User: The target is hypoxanthine phosphoribosyltransferase from bacteria, and the binder is a 75-residue minibinder.

Target sequence: MAPKPPKKVLFTQAQIAQRLDAMAAQILKDYKGKRLLCLVVLRGGFFFAADLIRRIASLDPELDFVRLTSYVGARSGRAPVFRGQLPSCSGYDVLVIEDLVDTGTTLSTLDQAIRAQGPNSLRYAVAVDKKARRQVEFTADYIAFDLERDVFLVGYGMDHEGKFRTLPDIREAAQ

Starting binder sequence: MPPLTPGARAKAQIEQIYADAERRGIPVSDPRVQAAQDRVLAANGLPPQDPEDRELARYHPDMYRVLMRKLAENQ

A model of the two together, with the target as the first chain:
Amino acid sequence: MAPKPPKKVLFTQAQIAQRLDAMAAQILKDYKGKRLLCLVVLRGGFFFAADLIRRIASLDPELDFVRLTSYVGARSGRAPVFRGQLPSCSGYDVLVIEDLVDTGTTLSTLDQAIRAQGPNSLRYAVAVDKKARRQVEFTADYIAFDLERDVFLVGYGMDHEGKFRTLPDIREAAQ
Amino acid sequence: MPPLTPGARAKAQIEQIYADAERRGIPVSDPRVQAAQDRVLAANGLPPQDPEDRELARYHPDMYRVLMRKLAENQ
Repeated sequence: MAPKPPKKVLFTQAQIAQRLDAMAAQILKDYKGKRLLCLVVLRGGFFFAADLIRRIASLDPELDFVRLTSYVGARSGRAPVFRGQLPSCSGYDVLVIEDLVDTGTTLSTLDQAIRAQGPNSLRYAVAVDKKARRQVEFTADYIAFDLERDVFLVGYGMDHEGKFRTLPDIREAAQ
Repeated sequence: MPPLTPGARAKAQIEQIYADAERRGIPVSDPRVQAAQDRVLAANGLPPQDPEDRELARYHPDMYRVLMRKLAENQ
């Protein structure tokens, strides 16, 4: 039985566009004259990144991608938790782009791996910051939507069991 | 001049596929472009494209092309 898409839209396409316009304006100011690497977390971050990067194209950012595997089973103390190779970040001002941060553990693990490479700077742009489930200290630098409620999200890159990722808006899914 | 790695060869061949498709007005999501790309990966001994990444070609073709070049380059 295939699940049906949720009907409750939390953030519309228009709301997303408005927030990305504001975020991009801030990023353009912050990275003027810098060697910017936009590191996109796949797959969820792809949709947000596509919209954001188009808005900051005048910075001529380098683009690269990372996939994270489950870090719960990763080797103790050393294993970067990604599928494939972490790109070289040395010599860049790095902006990591991700759709959602909730526990913070995924981005905290990536943060450690990137910092070990010695980038000039490291910041995070997220589409949704769900602070209610935060398990580690982590603060994103550019946030489109702050969400205080502990609700399950789909759309705009966020999936439920591989479904609904391509919805153009962000919706609250039923439990 | 050192020989190209399998990843570098695949990247160059994929870039040629994309250039040809653009000249002919064929989107990157077209099955012919996708099949040609898959053949390049196989011919260079590289893993096939993740099927879920193929969906991205329809949604954001410009960024999908960057993704595919980077994935090949990193081999």

Structures and outcomes here are all computed, not measured: each change in binding reflects how a structure prediction model scores the interface of that variant. The first step makes three substitutions together: E55Q in helix 3, H60M in the loop after it, and L67I in helix 4. How does the result compare with the starting sequence?

Model: The combination is expected to hurt binding badly, so the starting sequence remains the parent sequence. In the parent, the binder's H60 sits against the target's F46, F47 and A50, and L67 rests on the target's F65, while E55 has no steady partner. With all three substitutions, the model no longer settles on a reliable way of docking. Since they were made together, the loss can't be pinned on any one of them.

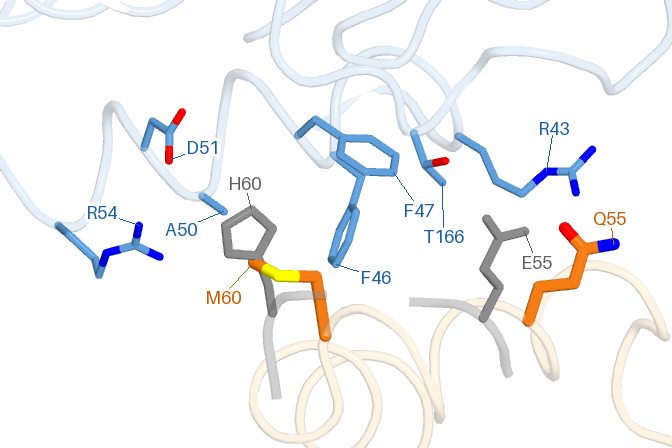
Close-up of H60M and E55Q, with the old side chains in gray, the new ones in orange and target residues including F46, F47 and A50 in blue. Throughout, dashed lines are the polar contacts of just the one model drawn; the text goes by what most predictions agree on, which may be fewer bonds.

User: The next step changes position 67 alone, with L67K. What does a lysine do there?

Model: Predicted affinity is far lower, and the parent sequence stays as it was. L67 lies in helix 4 and packs against the target's F65. With K67, the model finds no dependable docked arrangement. A likely reason is that a charged side chain is a poor replacement for a greasy one beside an aromatic ring.

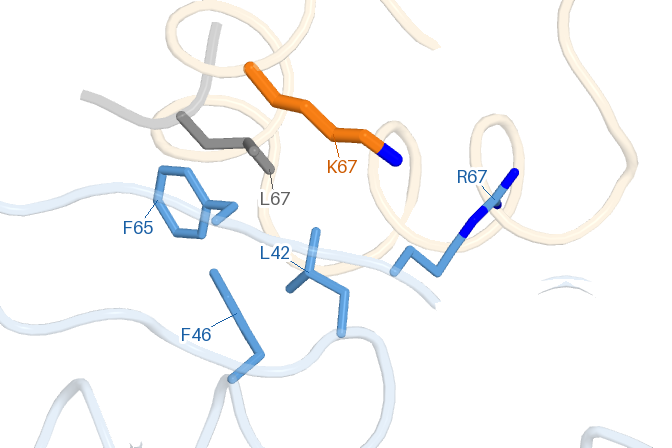
Close-up of L67K, with the target's L42, F46, F65 and R67.

User: What if position 67 stays hydrophobic but becomes aromatic, with L67F?

Model: The predicted effect is close to neutral, so the parent sequence is kept. F67 still packs on the target's F65 and also reaches the target's L42. The extra contact brings no predicted gain, but the result suggests that this spot can hold a large hydrophobic side chain of either shape.

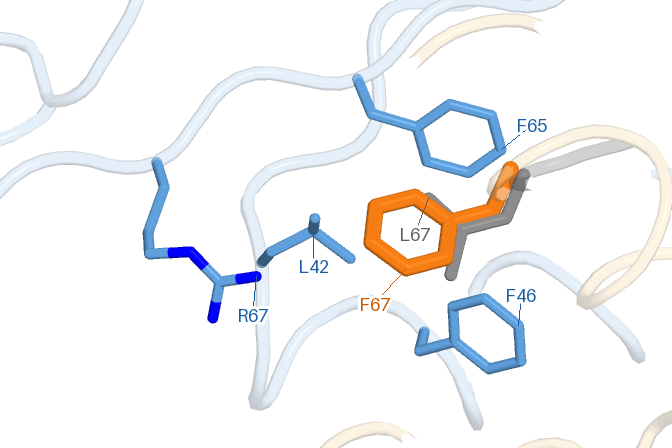
Close-up of L67F, with the target's L42, F46, F65 and R67.

User: The next step shortens a helix 4 side chain: M63A. How does it fare?

Model: It is expected to hurt a great deal, and the parent sequence is unchanged. M63 touches five target residues: V40, F46, A49, A50 and F65. With A63, the predicted docking falls apart. Alanine is probably too small to fill the space that methionine occupies among these mostly hydrophobic neighbors.

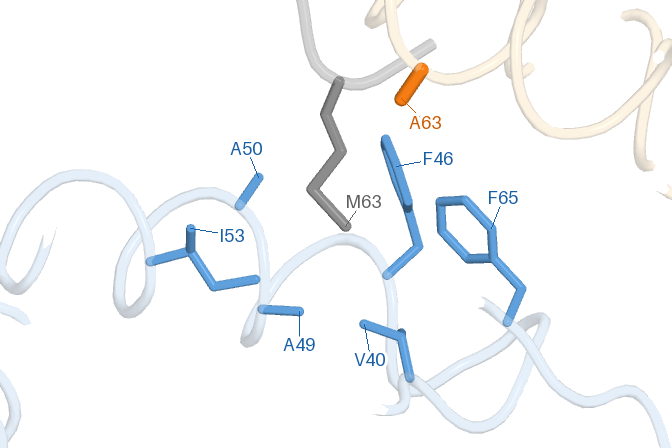
Close-up of M63A, with the target's V40, F46, A49, A50, I53 and F65.

User: In helix 3, D53E keeps the negative charge and lengthens the side chain. Does the parent sequence benefit?

Model: No, predicted affinity is lower, and D53 stays. In the parent, D53 forms salt bridges with two target arginines, R43 and R67. E53 keeps only the one with R67. The neighboring binder residue E52 gains a salt bridge with the target's R165, but that doesn't make up the difference. The longer acid seems less able to serve both arginines at once.

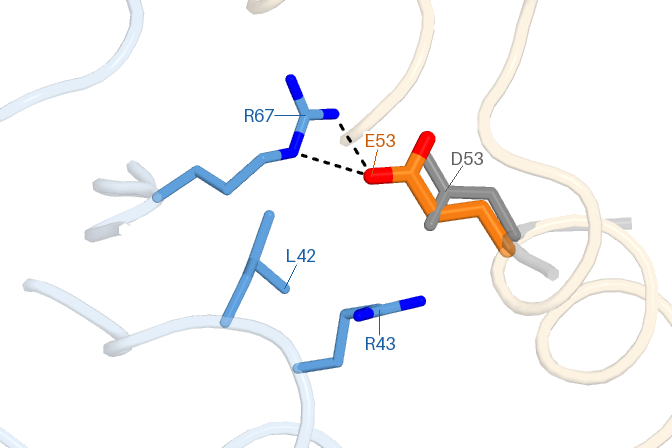
Close-up of D53E, with the target's L42, R43 and R67.

User: Next door, E52Q removes a negative charge from helix 3. What is the outcome?

Model: The predicted effect is positive, and E52Q is carried into a new parent sequence. E52 packed on the target's R43 and formed a salt bridge with it. Q52 keeps the packing, gives up the salt bridge and hydrogen-bonds to the target's R165. One plausible reading is that the nearby acids D50 and D53 already offer R43 enough negative charge, so a neutral, polar side chain can serve here.

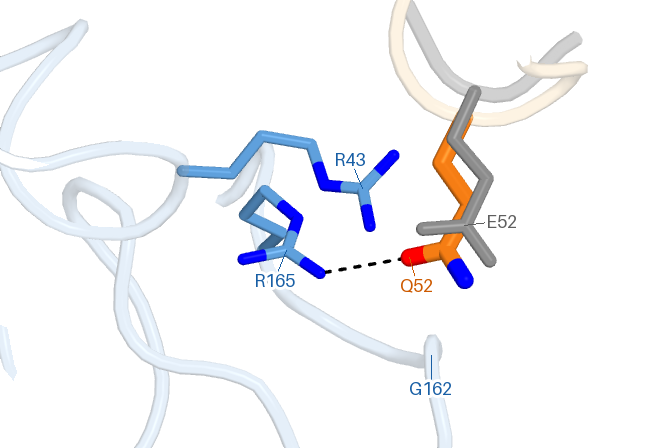
Close-up of E52Q, with the target's R43, G162 and R165.

User: Near the end of helix 4, the next step is N74L. Does a hydrophobic residue suit that position?

Model: On its own, it is expected to hurt, so the parent sequence keeps N74. The asparagine has only slight contact with the target's D64 and Q85, and L74 has no lasting contact at all. Elsewhere, the binder's H60 picks up a hydrogen bond to the target's R54, without rescuing the prediction. Leucine can't offer the polar interactions that asparagine can, though such weak contacts explain the drop only in part.

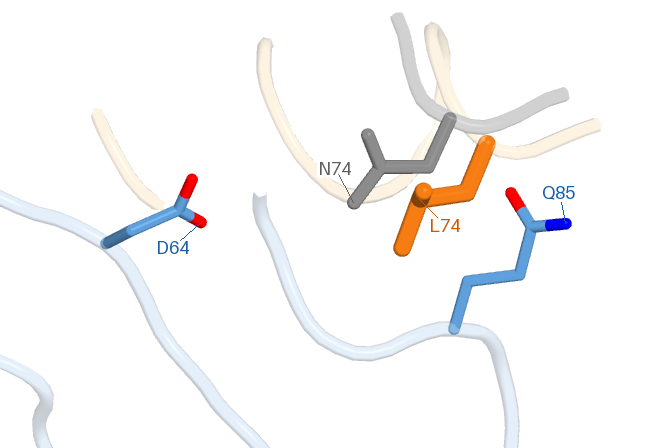
Close-up of N74L, with the target's D64 and Q85.

User: Back in the loop between helices 3 and 4, what does H60N do?

Model: Predicted affinity is about the same, and the parent sequence stands. The smaller N60 still packs on the target's F46 and A50 but leaves F47. Around it, the binder's E55 gains a salt bridge with the target's R165, while Y59 exchanges its packing on the target's T166 for contact with A50 and a hydrogen bond to D51. These gains and losses may roughly cancel out.

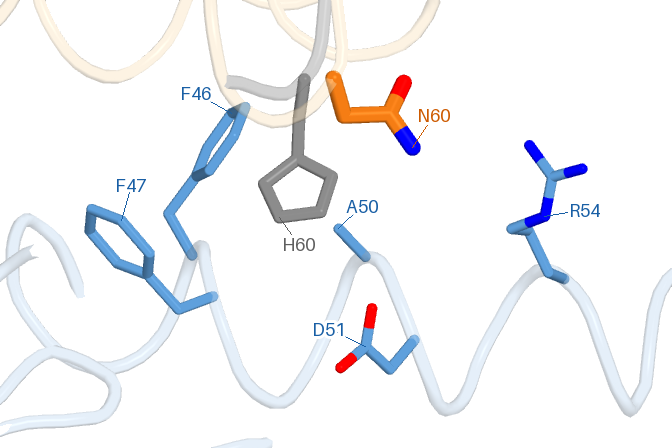
Close-up of H60N, with the target's F46, F47, A50, D51 and R54.

User: Position 67 comes up again, this time with L67V, a smaller hydrophobic residue. Is it tolerated?

Model: It is expected to hurt severely, and L67 remains in the parent sequence. Surprisingly, V67 is still listed against the same target residues as leucine was: L42, F46 and F65. The only contact lost is between the binder's V66 and the target's L63. Valine's smaller size may leave the site less well filled, but the contacts alone don't account for so large a drop.

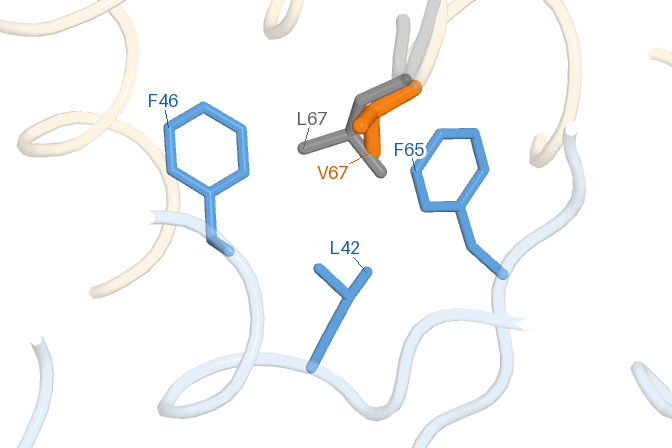
Close-up of L67V, with the target's L42, F46 and F65.

User: K70L, also in helix 4, trades a positive charge for a hydrophobic side chain. What follows?

Model: Predicted affinity is far lower, so the parent sequence doesn't change. K70 packs on the target's D64 and F65, and in the starting design it also forms a salt bridge with the target's E62. With L70, the model can't place the binder with any confidence. The probable cause is the lost positive charge, which suits a patch holding two acids.

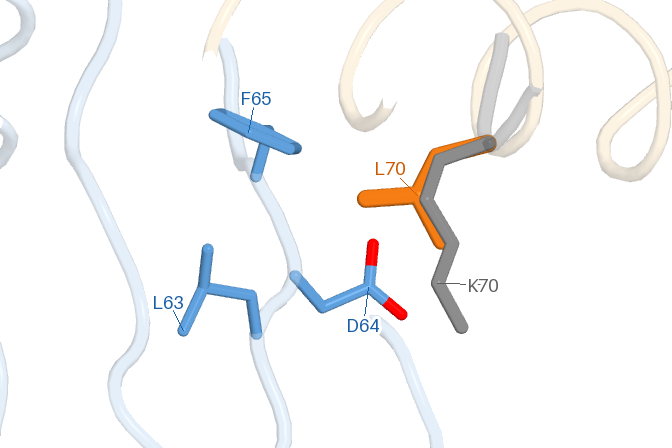
Close-up of K70L, laid onto the earlier design's pose, with the target's L63, D64 and F65.

User: The next step is in helix 1: A12L. Does it matter?

Model: Hardly. The predicted effect is roughly nil, and the parent sequence is retained. Neither A12 nor L12 has a steady contact with the target, which fits a position that plays no direct part in the interface.

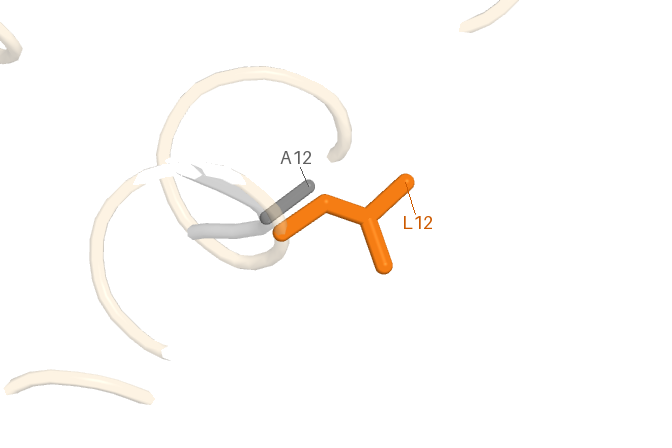
Close-up of A12L, with no target residue near enough to be drawn.

User: Y59R replaces an aromatic residue at the end of helix 3 with a positively charged one. How does that compare?

Model: It is expected to hurt strongly, and Y59 is kept. In the parent sequence, Y59 packs on the target's F47 and T166 and hydrogen-bonds to T166. R59 still packs on F47, and its side chain hydrogen-bonds to the backbone of T166, but the packing on T166 is gone. Arginine lacks tyrosine's aromatic ring, which probably makes it a weaker partner for F47.

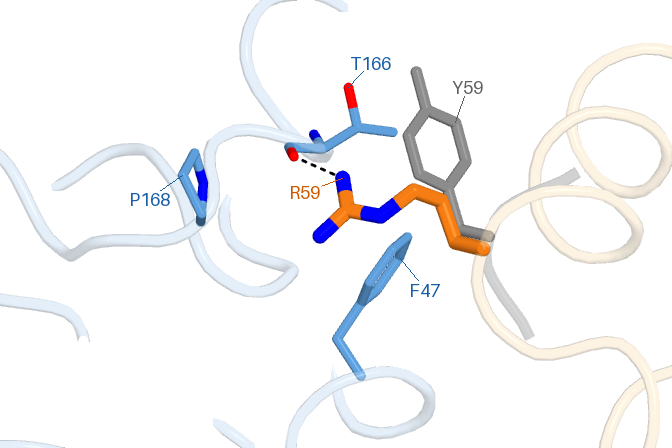
Close-up of Y59R, with the target's F47, T166 and P168.

User: Now three substitutions go in together: H60N again, N74L again, and A72L, which is new and lies in helix 4. What does the set do?

Model: The predicted effect is positive, and all three enter the new parent sequence. N60 packs on the target's F46 and A50, L72 has no steady target contact, and L74 only grazes Q85. Elsewhere, the binder's E55 gains packing and a salt bridge with the target's R165, and Y59 moves from T166 to F46. Alone, H60N was neutral and N74L was unfavorable, while A72L was never tried by itself. The benefit therefore belongs to the set, and its source is unclear.

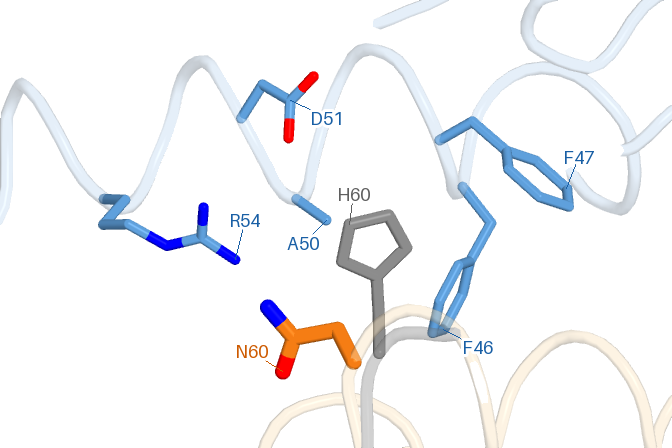
Close-up of H60N, with the target's F46, F47, A50, D51 and R54.

User: D50E lengthens the acid in the loop before helix 3. Can the new parent sequence absorb that?

Model: Predicted affinity is much lower, so D50 stays. D50 forms a salt bridge with the target's R43, whereas E50 has no lasting target contact. The disturbance spreads: the binder's Q52 leaves R43 for R165, and D53 loses its salt bridge with R67. The extra length seems to put the charge in the wrong place, even though the charge itself is unchanged.

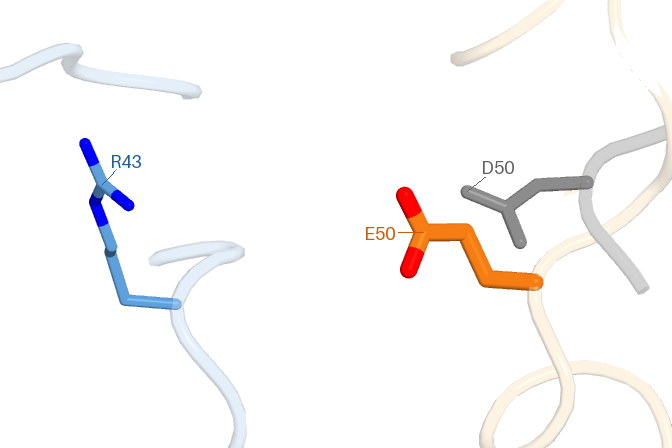
Close-up of D50E, with the target's R43.

User: L71W puts a much larger aromatic residue into helix 4. What is the prediction?

Model: It is expected to help, and W71 joins the parent sequence. The contacts don't show why. L71 had only a faint contact with the target's R67, and W71 has no steady one. The binder's E55 also loses its packing on R165, and Y59 its packing on F46. The gain may come from something other than direct contact, but that remains open.

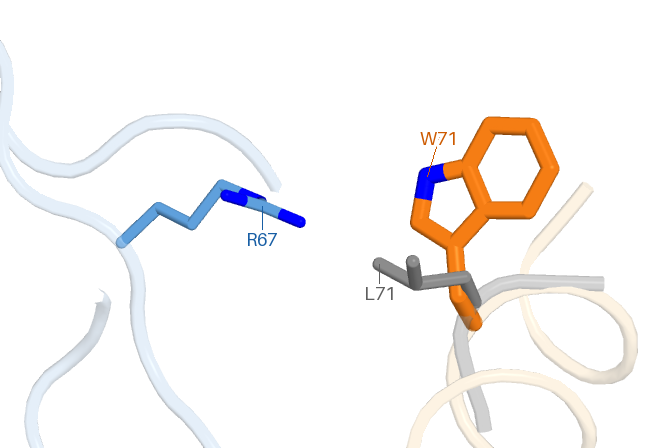
Close-up of L71W, with the target's R67.

User: Another group of three comes next: E55I in helix 3, with V66F and L67K in helix 4. How do they do together?

Model: The predicted effect is strongly negative, and none of them is adopted. In the parent sequence, E55 forms a salt bridge with the target's R165 and packs on T166, V66 packs on L63 and F65, and L67 packs on L42 and F65. With the trio in place, no trustworthy docking is predicted. L67K was already very damaging alone, so it may well contribute, but the shares of E55I and V66F can't be separated.

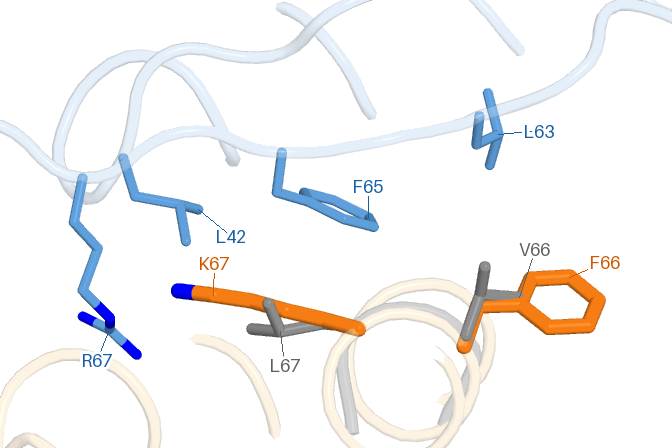
Close-up of L67K and V66F, laid onto the earlier design's pose, with the target's L42, L63, F65 and R67.

User: D53E was tried on the starting sequence. What does it do in the current parent sequence?

Model: Predicted affinity is lower here too, and D53 is retained. D53 bridges the target's R43 and R67. E53 keeps the salt bridge with R67 but only packs on R43. The binder's E55 also loses its salt bridge with R165, and L56 its packing on R43. Again, the shorter acid appears better suited to holding both arginines.

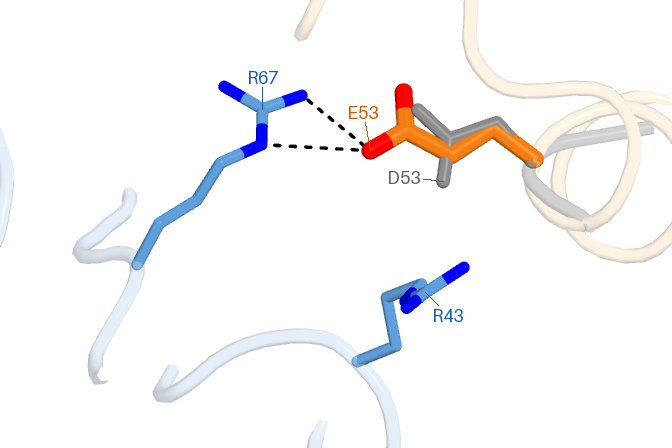
Close-up of D53E, with the target's R43 and R67.

User: And M63G, which removes the side chain at position 63 altogether?

Model: It is expected to hurt very badly, so the parent sequence keeps M63. That methionine packs on the target's V40, F46, A49, A50, L63 and F65. With G63, the model has no convincing docked arrangement. As with alanine, the likely problem is the missing hydrophobic bulk.

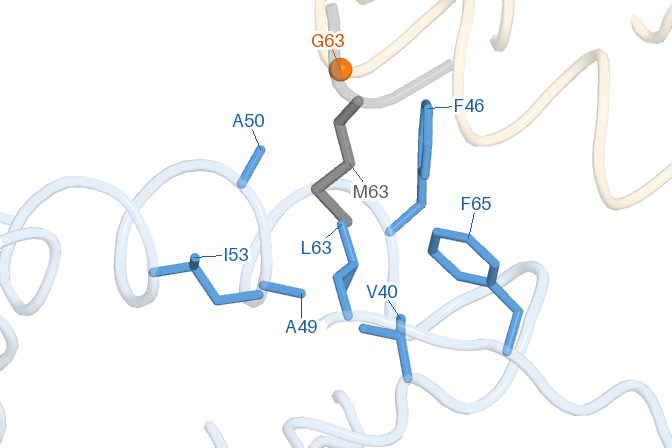
Close-up of M63G, with the target's V40, F46, A49, A50, I53, L63 and F65.

User: Which sequence comes out best overall?

Model: The one reached with L71W. It carries E52Q, H60N, A72L, N74L and L71W, and its predicted affinity is far higher than that of the starting sequence.

Best binder sequence: MPPLTPGARAKAQIEQIYADAERRGIPVSDPRVQAAQDRVLAANGLPPQDPQDRELARYNPDMYRVLMRKWLELQ

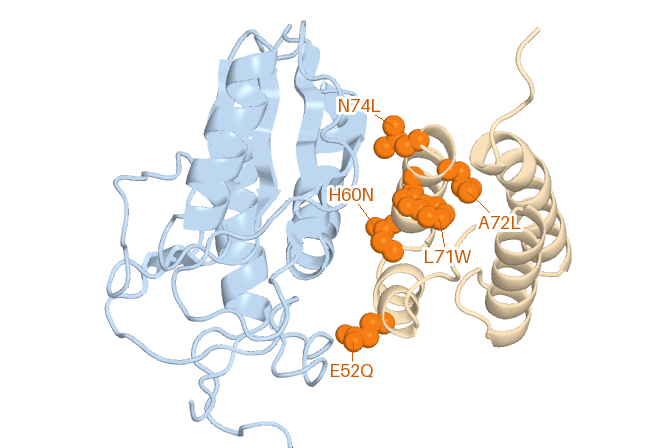
The whole complex, with the target in pale blue, the binder in pale orange and the side chains that differ from the start shown as orange spheres.

User: So what does this target want from a binder?

Model: The predictions favor a hydrophobic core flanked by well-placed charges. At the core, M63 fills a pocket lined by the target's V40, F46, A49, A50, L63 and F65, and both alanine and glycine fail there. Position 67 wants a large hydrophobic residue: leucine and phenylalanine score alike, while valine and lysine do much worse. Isoleucine was tried there only within a failed group, so it remains unjudged. Y59 should stay aromatic rather than become arginine.

Toward the target's R43 and R67, the predictions favor aspartate over glutamate at positions 50 and 53, so length matters as well as charge. Position 52 does better with neutral glutamine than with glutamate. K70 suits the acidic patch around E62 and D64, where leucine is to be avoided.

Other positions call for more caution. Position 60 accepts histidine or asparagine about equally. N74L is unfavorable alone yet part of a favorable set, and the help from L71W has no visible explanation in the contacts. E55 and V66 make useful-looking contacts in the best design, but their replacements were tested only in groups. Whether any of these designs really binds is still unknown.